Designing a minibinder against MerD

The site on MerD, an HTH-type transcriptional regulator from Gammaproteobacteria, poses a problem of mixed chemistry. Its helices and loops present aromatic rings and methionines among acidic and basic side chains. A binder has to cover the greasy parts without stranding a charge or burying a polar group that has no partner.

Target sequence: MKAYTISRLARDAGVSVHIVRDYELRGLFRPCKCTTNGYRIYDKPCLQRLRFILAGKEAGLSLGELECLCKAMDDSDTEHFQRSVTRIRELLAQKIGLQRKFGRQLSALLPHVSRA

Starting binder, 67 residues: PTKKQLFAMHRNMLLPMLAMGIPRKDHLEVIEVYKAKLAATPDNPEDADLDEEAALAVLEEIAKKAN

Predicted starting complex, target first:
């Protein structure tokens, strides 16, 4: 079984160690074990989960929304998991709508030099 | 965590991996981690109705869909 230190996990995920610690403290994911010396050990599922969390953040999900998604990922109830995913998709659709609306409002601030 | 929770967590990780285009080799590594954790998890009355062989087959079917 391949084991990761926090530094290796951060490097492979393309983020700082500070981001990994912050997300762990927020409960977005957890190490597979902690040694008695206090070192955190991570595994391949941890890396993949972190990558998924980061993709959600890049897509515009808030930390609170990521917390809800991560809690759903830990849920043994498949129907609850699917409902949670559907709700997140709906939230993303709402964000896209708001972004498009604001983009139109910004365009209205520009001089009228373009007719296209 | 219970054996049911381990199954759900790994299934719920493999599905996003598939959606993200993560290669089959990486799916198989996650499944090997699942097997190791399952073997290290004590029997629990709440897991009495879990078919471990069928659970593994579900995870393996997800991995087969990966490239």
């Amino acid at each position: 079984m391949k084991a990761y230190t926090i530094s290796r996990l951060a490097r492979d995920a393309g983020v700082s160690v500070h981001i990994v610690r912050d997300y762990e403290l927020r409960g977005l994911f957890r190490p597979c074990k902690c040694t008695t010396n206090g070192y955190r050990i991570y595994d391949k599922p941890c890396l993949q989960r972190l990558r998924f969390i980061l993709a959600g953040k890049e897509a515009g999900l808030s930390l609170g929304e990521l917390e809800c998604l991560c809690k759903a990922m830990d849920d043994s109830d498949t129907e609850h998991f699917q409902r949670s995913v559907t709700r997140i998709r709906e939230l993303l659709a709402q964000k896209i709508g708001l972004q498009r609306k604001f983009g139109r409002q910004l365009s209205a601030l520009l001089p009228h030099v373009s007719r296209a | 965590p219970t054996k049911k929770q381990l199954f759900a967590m790994h299934r719920n990780m493999l599905l996003p991996m598939l959606a993200m285009g993560i290669p089959r080799k990486d799916h198989l590594e996650v499944i090997e981690v699942y097997k190791a954790k399952l073997a290290a998890t004590p029997d629990n009355p709440e897991d009495a109705d879990l078919d471990e062989e069928a659970a593994l087959a579900v995870l393996e079917e997800i991995a087969k869909k990966a490239n």

All structures and binding effects here are computed predictions, not measurements.

The binder's first helix lies against target Q48, R49, R51 and F52, and against the stretch from M73 to F81. Its second helix meets target M1, D43, K44 and P45. Each design is made from, and compared with, the best one so far, which I call the incumbent. Substitutions always refer to the binder.

1. Introducing K37W is predicted to lower binding. Binder K37, in the second helix, forms a salt bridge with target D43. Tryptophan hydrogen-bonds to that aspartate and rests against target M1 and C32, but it has no positive charge. The added packing apparently fails to repay the lost ion pair, so K37 stays.

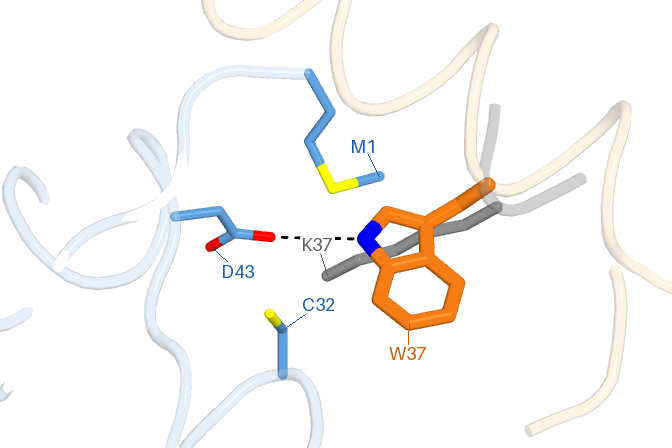
K37W beside target M1, C32 and D43, with the old side chain gray, the new one orange and target residues blue. Only one of the repeated predictions is pictured each time, with dashes for its possible hydrogen bonds; the text counts only contacts that most of the models share.

2. Q5S with M17F severely impairs predicted binding. Both sit in the first helix, where Q5 only grazes target S76 and M17 lies against target Q48. The variant has no reliable docked structure. A rigid ring may fit poorly where a flexible methionine did, but the substitutions arrive together and neither can be blamed alone. Both are dropped.

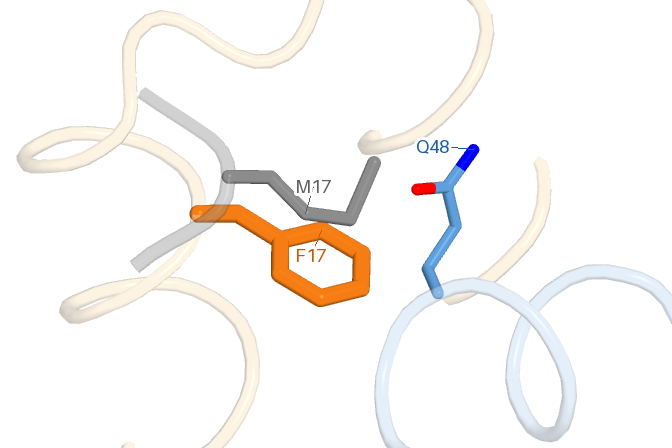
M17F shown with target Q48.

3. Consider A8E with K37L. Relative to the incumbent, predicted affinity is greatly lowered. The small A8 of the first helix sits against target S76, and glutamate would bring bulk and negative charge near target D75. Leucine at 37 cannot pair with target D43. Either could hurt, and the model cannot place this binder with confidence. Neither is kept.

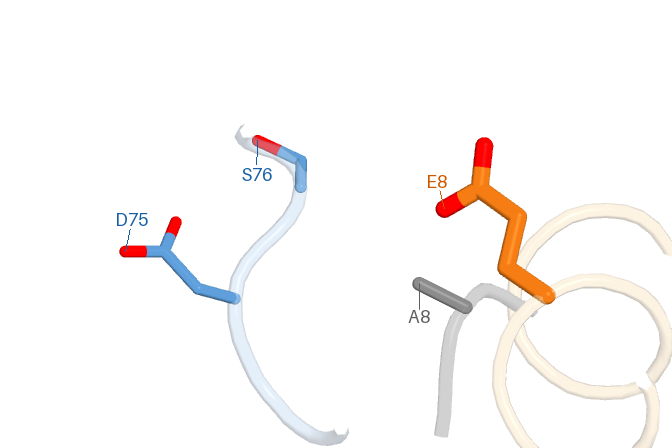
A8E shown with target D75 and S76.

4. With M9R in place, the binder appears to match the incumbent in predicted binding. M9, in the first helix, leans on target D74. Arginine might be expected to pair with that aspartate, but here it loses the contact and sits close to target R30, another positive charge. Those changes look unfavorable yet have little net effect. The incumbent stands.

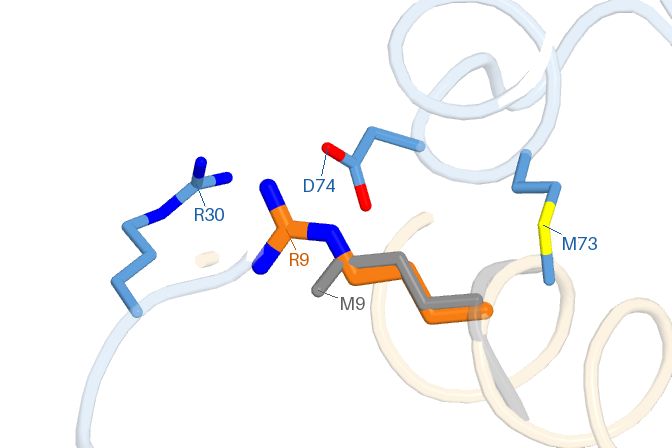
M9R among target R30, M73 and D74.

5. The sequence containing V33R is predicted to bind much more loosely. V33, in the second helix, nestles against target M1 and P45, a nonpolar spot that suits a compact side chain. No dependable pose emerges with arginine. I infer that it is too long for the space, and its charge may be unwelcome near target K44. Valine stays.

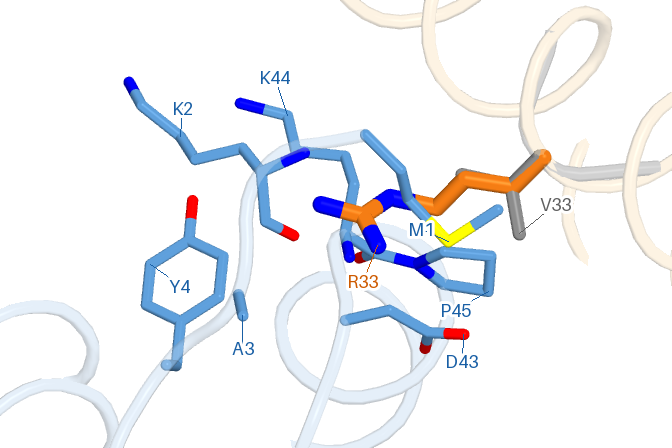
V33R laid onto the earlier design's pose, with target M1, K2, A3, Y4, D43, K44 and P45.

6. Introduced into the incumbent, P16V produces a predicted gain in binding. Proline and valine both touch target F52, so the contacts alone don't explain it. Position 16 lies within the first helix, however, and proline lacks the backbone NH needed for a helical hydrogen bond. Replacing it may steady the helix while keeping a nonpolar group against the ring. This design becomes the incumbent.

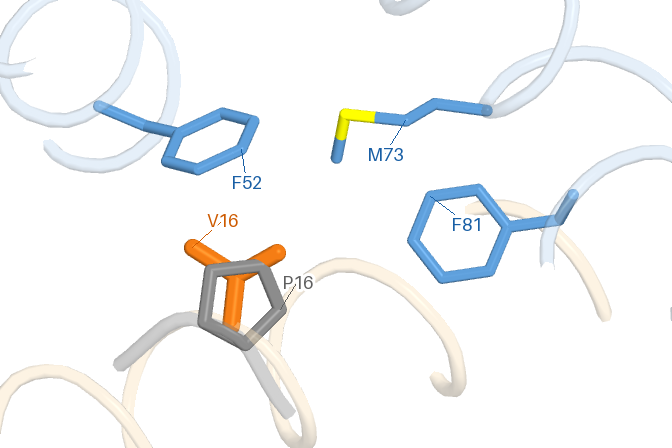
P16V with target F52, M73 and F81.

7. Introducing A36L is expected to leave binding about where it is. A36, in the second helix, only brushes target M1, whereas the longer leucine settles against it. Extra contact with a chain terminus, which is often mobile, may be worth little. The substitution is not carried forward.

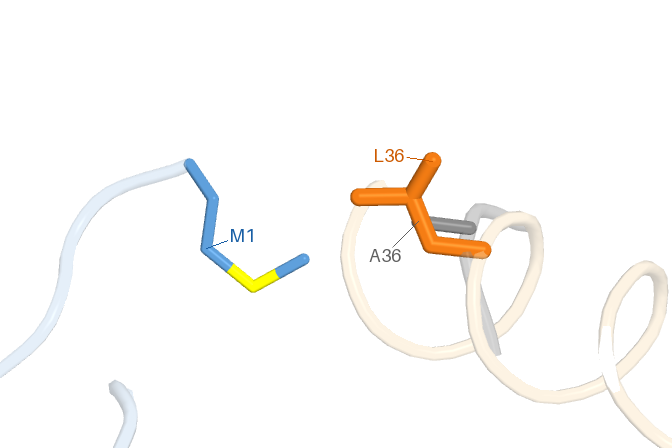
A36L next to target M1.

8. R11K with N12V weakens modelled binding a great deal. In the first helix, R11 hydrogen-bonds to target T78, while N12 hydrogen-bonds to the backbone of target M73 and lies against M73 and F81. Lysine keeps the charge but has less reach, and valine has no side-chain group for hydrogen bonding. The variant yields no trustworthy complex, and the two effects cannot be separated. Both are discarded.

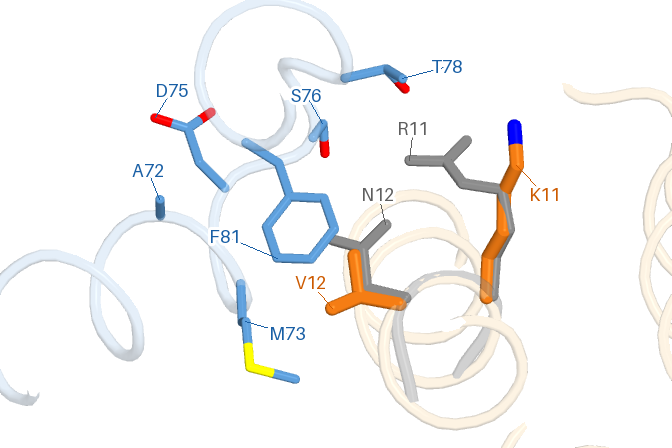
R11K and N12V laid onto the earlier design's pose, with target A72, M73, D75, S76, T78 and F81.

9. Consider K25S. Computed affinity is neither appreciably raised nor lowered. This position in the second helix makes no lasting contact with the target as either lysine or serine, which fits the indifference. The incumbent keeps K25.

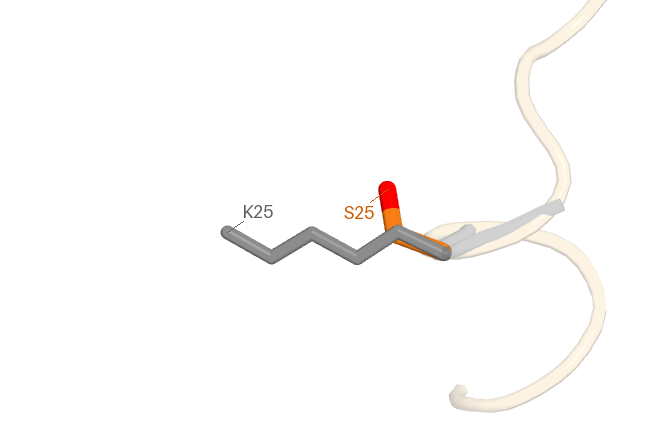
K25S, with no target residue close enough to be drawn.

10. With M9R and V16A in place, the binder is predicted to outbind the incumbent. R9 is still near target R30, but this time it keeps methionine's packing against target D74 and adds a salt bridge to it. A16 still touches target F52, and alanine favors a helix more than valine does. M9R was neutral in design 4, with proline at 16, so the gain could come from alanine or from the combination, perhaps through a better-seated arginine. Both substitutions enter the new incumbent.

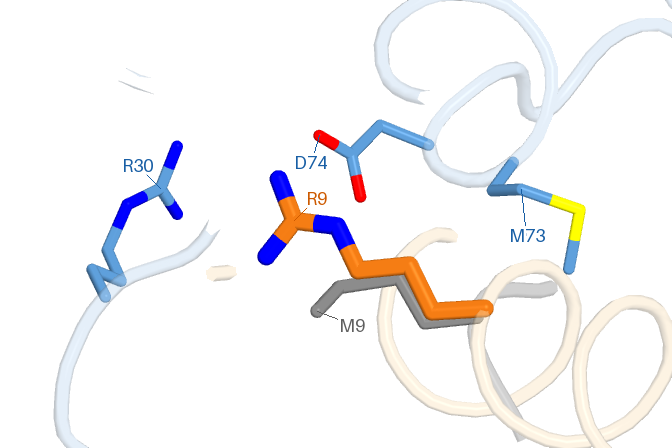
M9R with target R30, M73 and D74.

11. The sequence containing N12R binds far more loosely in the prediction. Here position 12 changes alone. The asparagine hydrogen-bonds to the backbone of target M73 and D75 while tucked against M73 and F81. Arginine can donate hydrogen bonds too, but it gives no credible docking. The likely requirement is a short amide that reaches the backbone at just the right distance. N12 stays.

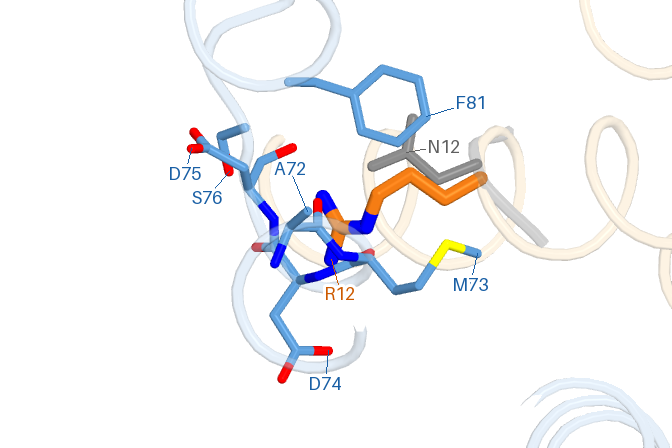
N12R laid onto the earlier design's pose, with target A72, M73, D74, D75, S76 and F81.

12. Introduced into the incumbent, M13S produces essentially no net change in modelled binding. M13, in the first helix, lies along target Q48 and R49, while serine only skims Q48 and M73. Elsewhere, binder M20 gains contact with target R51 and binder V30 loses contact with target P45. The interface seems able to adjust to the smaller residue, but without any advantage M13 is retained.

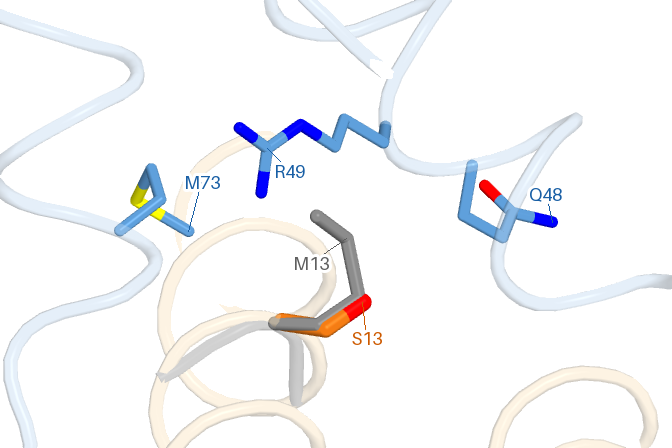
M13S with target Q48, R49 and M73.

13. Introducing V33S with A48E is predicted to leave binding intact. Serine gives up valine's contact with target M1, keeps the one with P45 and gains a hydrogen bond to D43, plausibly an even trade. Binder position 48 is in a loop and makes no regular target contact as either residue. Taken with design 5, this suggests that small size matters more than greasiness at 33. Neither substitution is adopted.

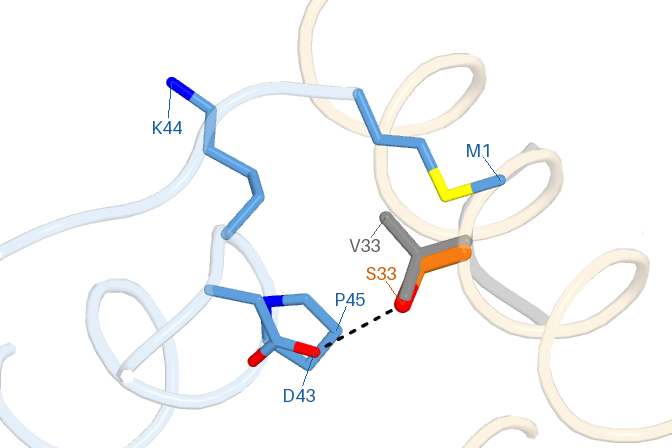
V33S with target M1, D43, K44 and P45.

14. K4Y is predicted to improve binding. Position 4 is near the start of the first helix, and lysine and tyrosine alike make only glancing contact with target S76. The substitution swaps a positive charge for an aromatic ring, but the contacts don't show why that should help. Y4 joins the incumbent.

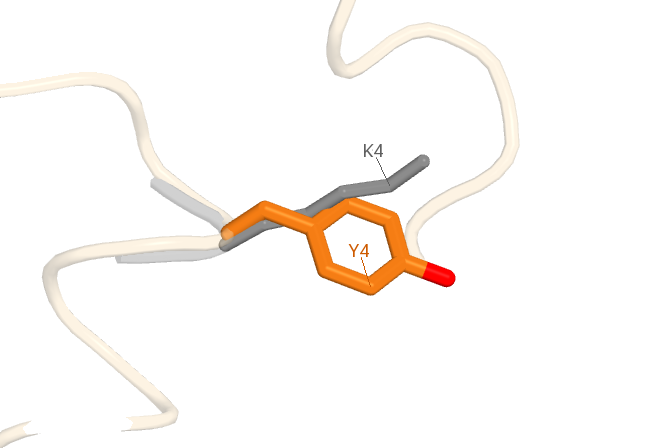
K4Y, with no target residue near enough to be drawn.

15. Consider V58E. Relative to the incumbent, predicted affinity is lowered. Position 58 is in the third helix and has no sustained target contact before or after. Elsewhere, binder Y4 now rests on target S76 and hydrogen-bonds to its backbone, while binder R9 moves close to the like-charged target R30. These mixed shifts offer no clear explanation. Glutamate may disturb the packing of the binder's own helices, though that is a guess. V58 stays.

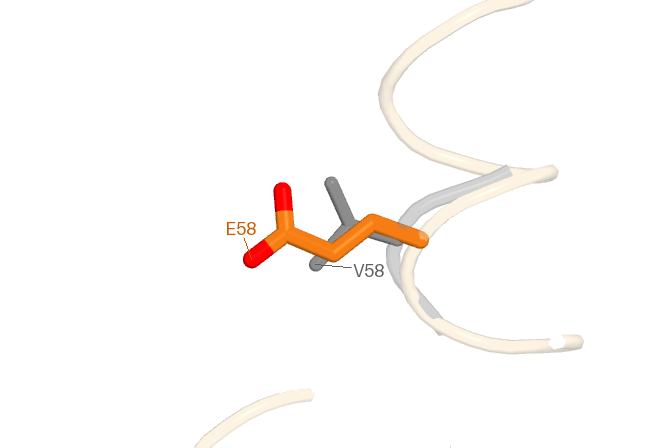
V58E, with no target residue within drawing range.

16. With R11Y and N12L in place, the binder appears to fall far short of the incumbent in computed binding. No convincing pose is found. Leucine is close to asparagine in size but cannot make its hydrogen bonds to the backbone of target M73 and D75. Tyrosine also replaces the arginine that bonds to target T78, so the blame cannot be apportioned. Both are rejected.

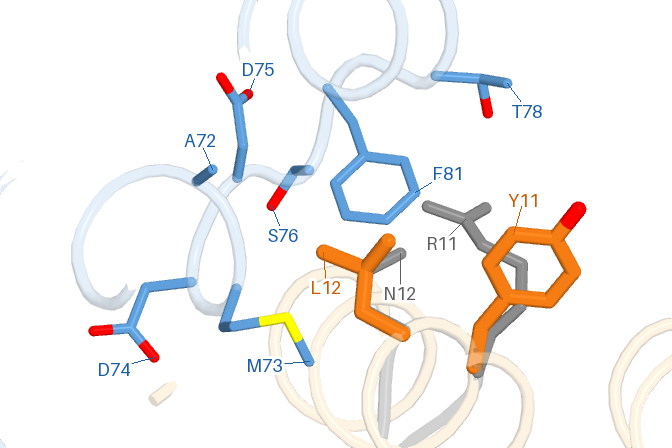
R11Y and N12L laid onto the earlier design's pose, with target A72, M73, D74, D75, S76, T78 and F81.

17. The sequence containing N12M and D26W is predicted to bind much more loosely, and it docks differently. M12 lies against target F81, Q82 and V85, without asparagine's hydrogen bonds to the M73 and D75 backbone. In the second helix, D26 had packed against target K44 and formed a salt bridge with it, whereas W26 finds no steady partner. Losing polar anchors on both helices may be what lets the binder shift, though neither substitution is isolated. Neither is kept.

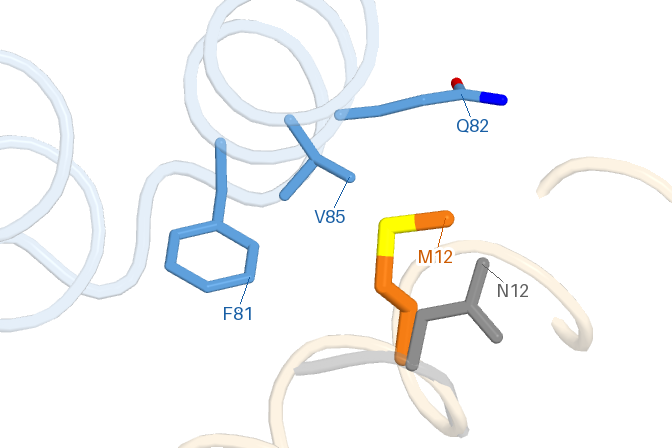
N12M with the old binder laid onto the new pose, beside target F81, Q82 and V85.

The best design overall is design 14, which differs from the start by K4Y, M9R and P16A. It is predicted to bind far better than the starting binder, with a confidently modelled interface.

Final binder: PTKYQLFARHRNMLLAMLAMGIPRKDHLEVIEVYKAKLAATPDNPEDADLDEEAALAVLEEIAKKAN

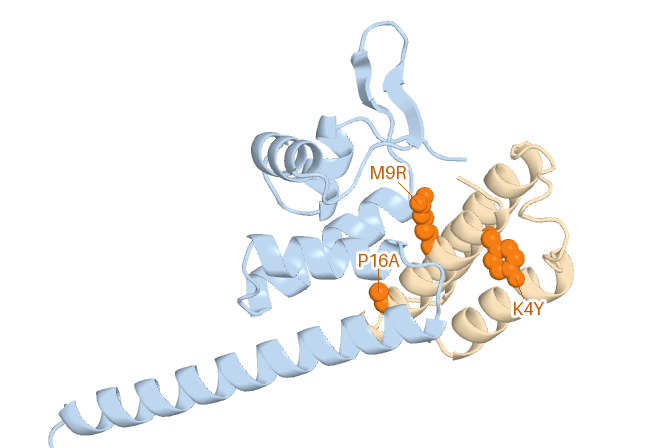
The whole final complex, with the target pale blue, the binder pale orange and the side chains that differ from the start as orange spheres.

So what does MerD want from a binder? The predictions most clearly favor asparagine at binder position 12, bonded to the backbone of target M73 and D75 and packed against F81. Every design that replaces it fares far worse, although only N12R tests it alone. Around it, the favored arrangement has a small A8 against target S76, R9 paired with target D74 and R11 bonded to target T78. Tyrosine is preferred to lysine at 4, for reasons that remain unclear.

Further along the first helix, the predictions favor a small, nonpolar, helix-compatible residue at 16 against target F52. Binder M20 shares that ring, M17 covers target Q48, and position 13 tolerates either methionine or serine. On the second helix, the favored design has complementary charges: D26 and E29 for target K44, and K37 for target D43. Between them, V30 and a compact residue at 33 cover target P45. E29, V30 and M20 are never varied, so their roles rest on the modelled structure alone.

The predictions argue against proline at 16, arginine at 33, glutamate at 58, and trading the anchors at 12 or 37 for hydrophobic bulk. At this site, added contact seems to count for less than keeping the polar groups properly paired.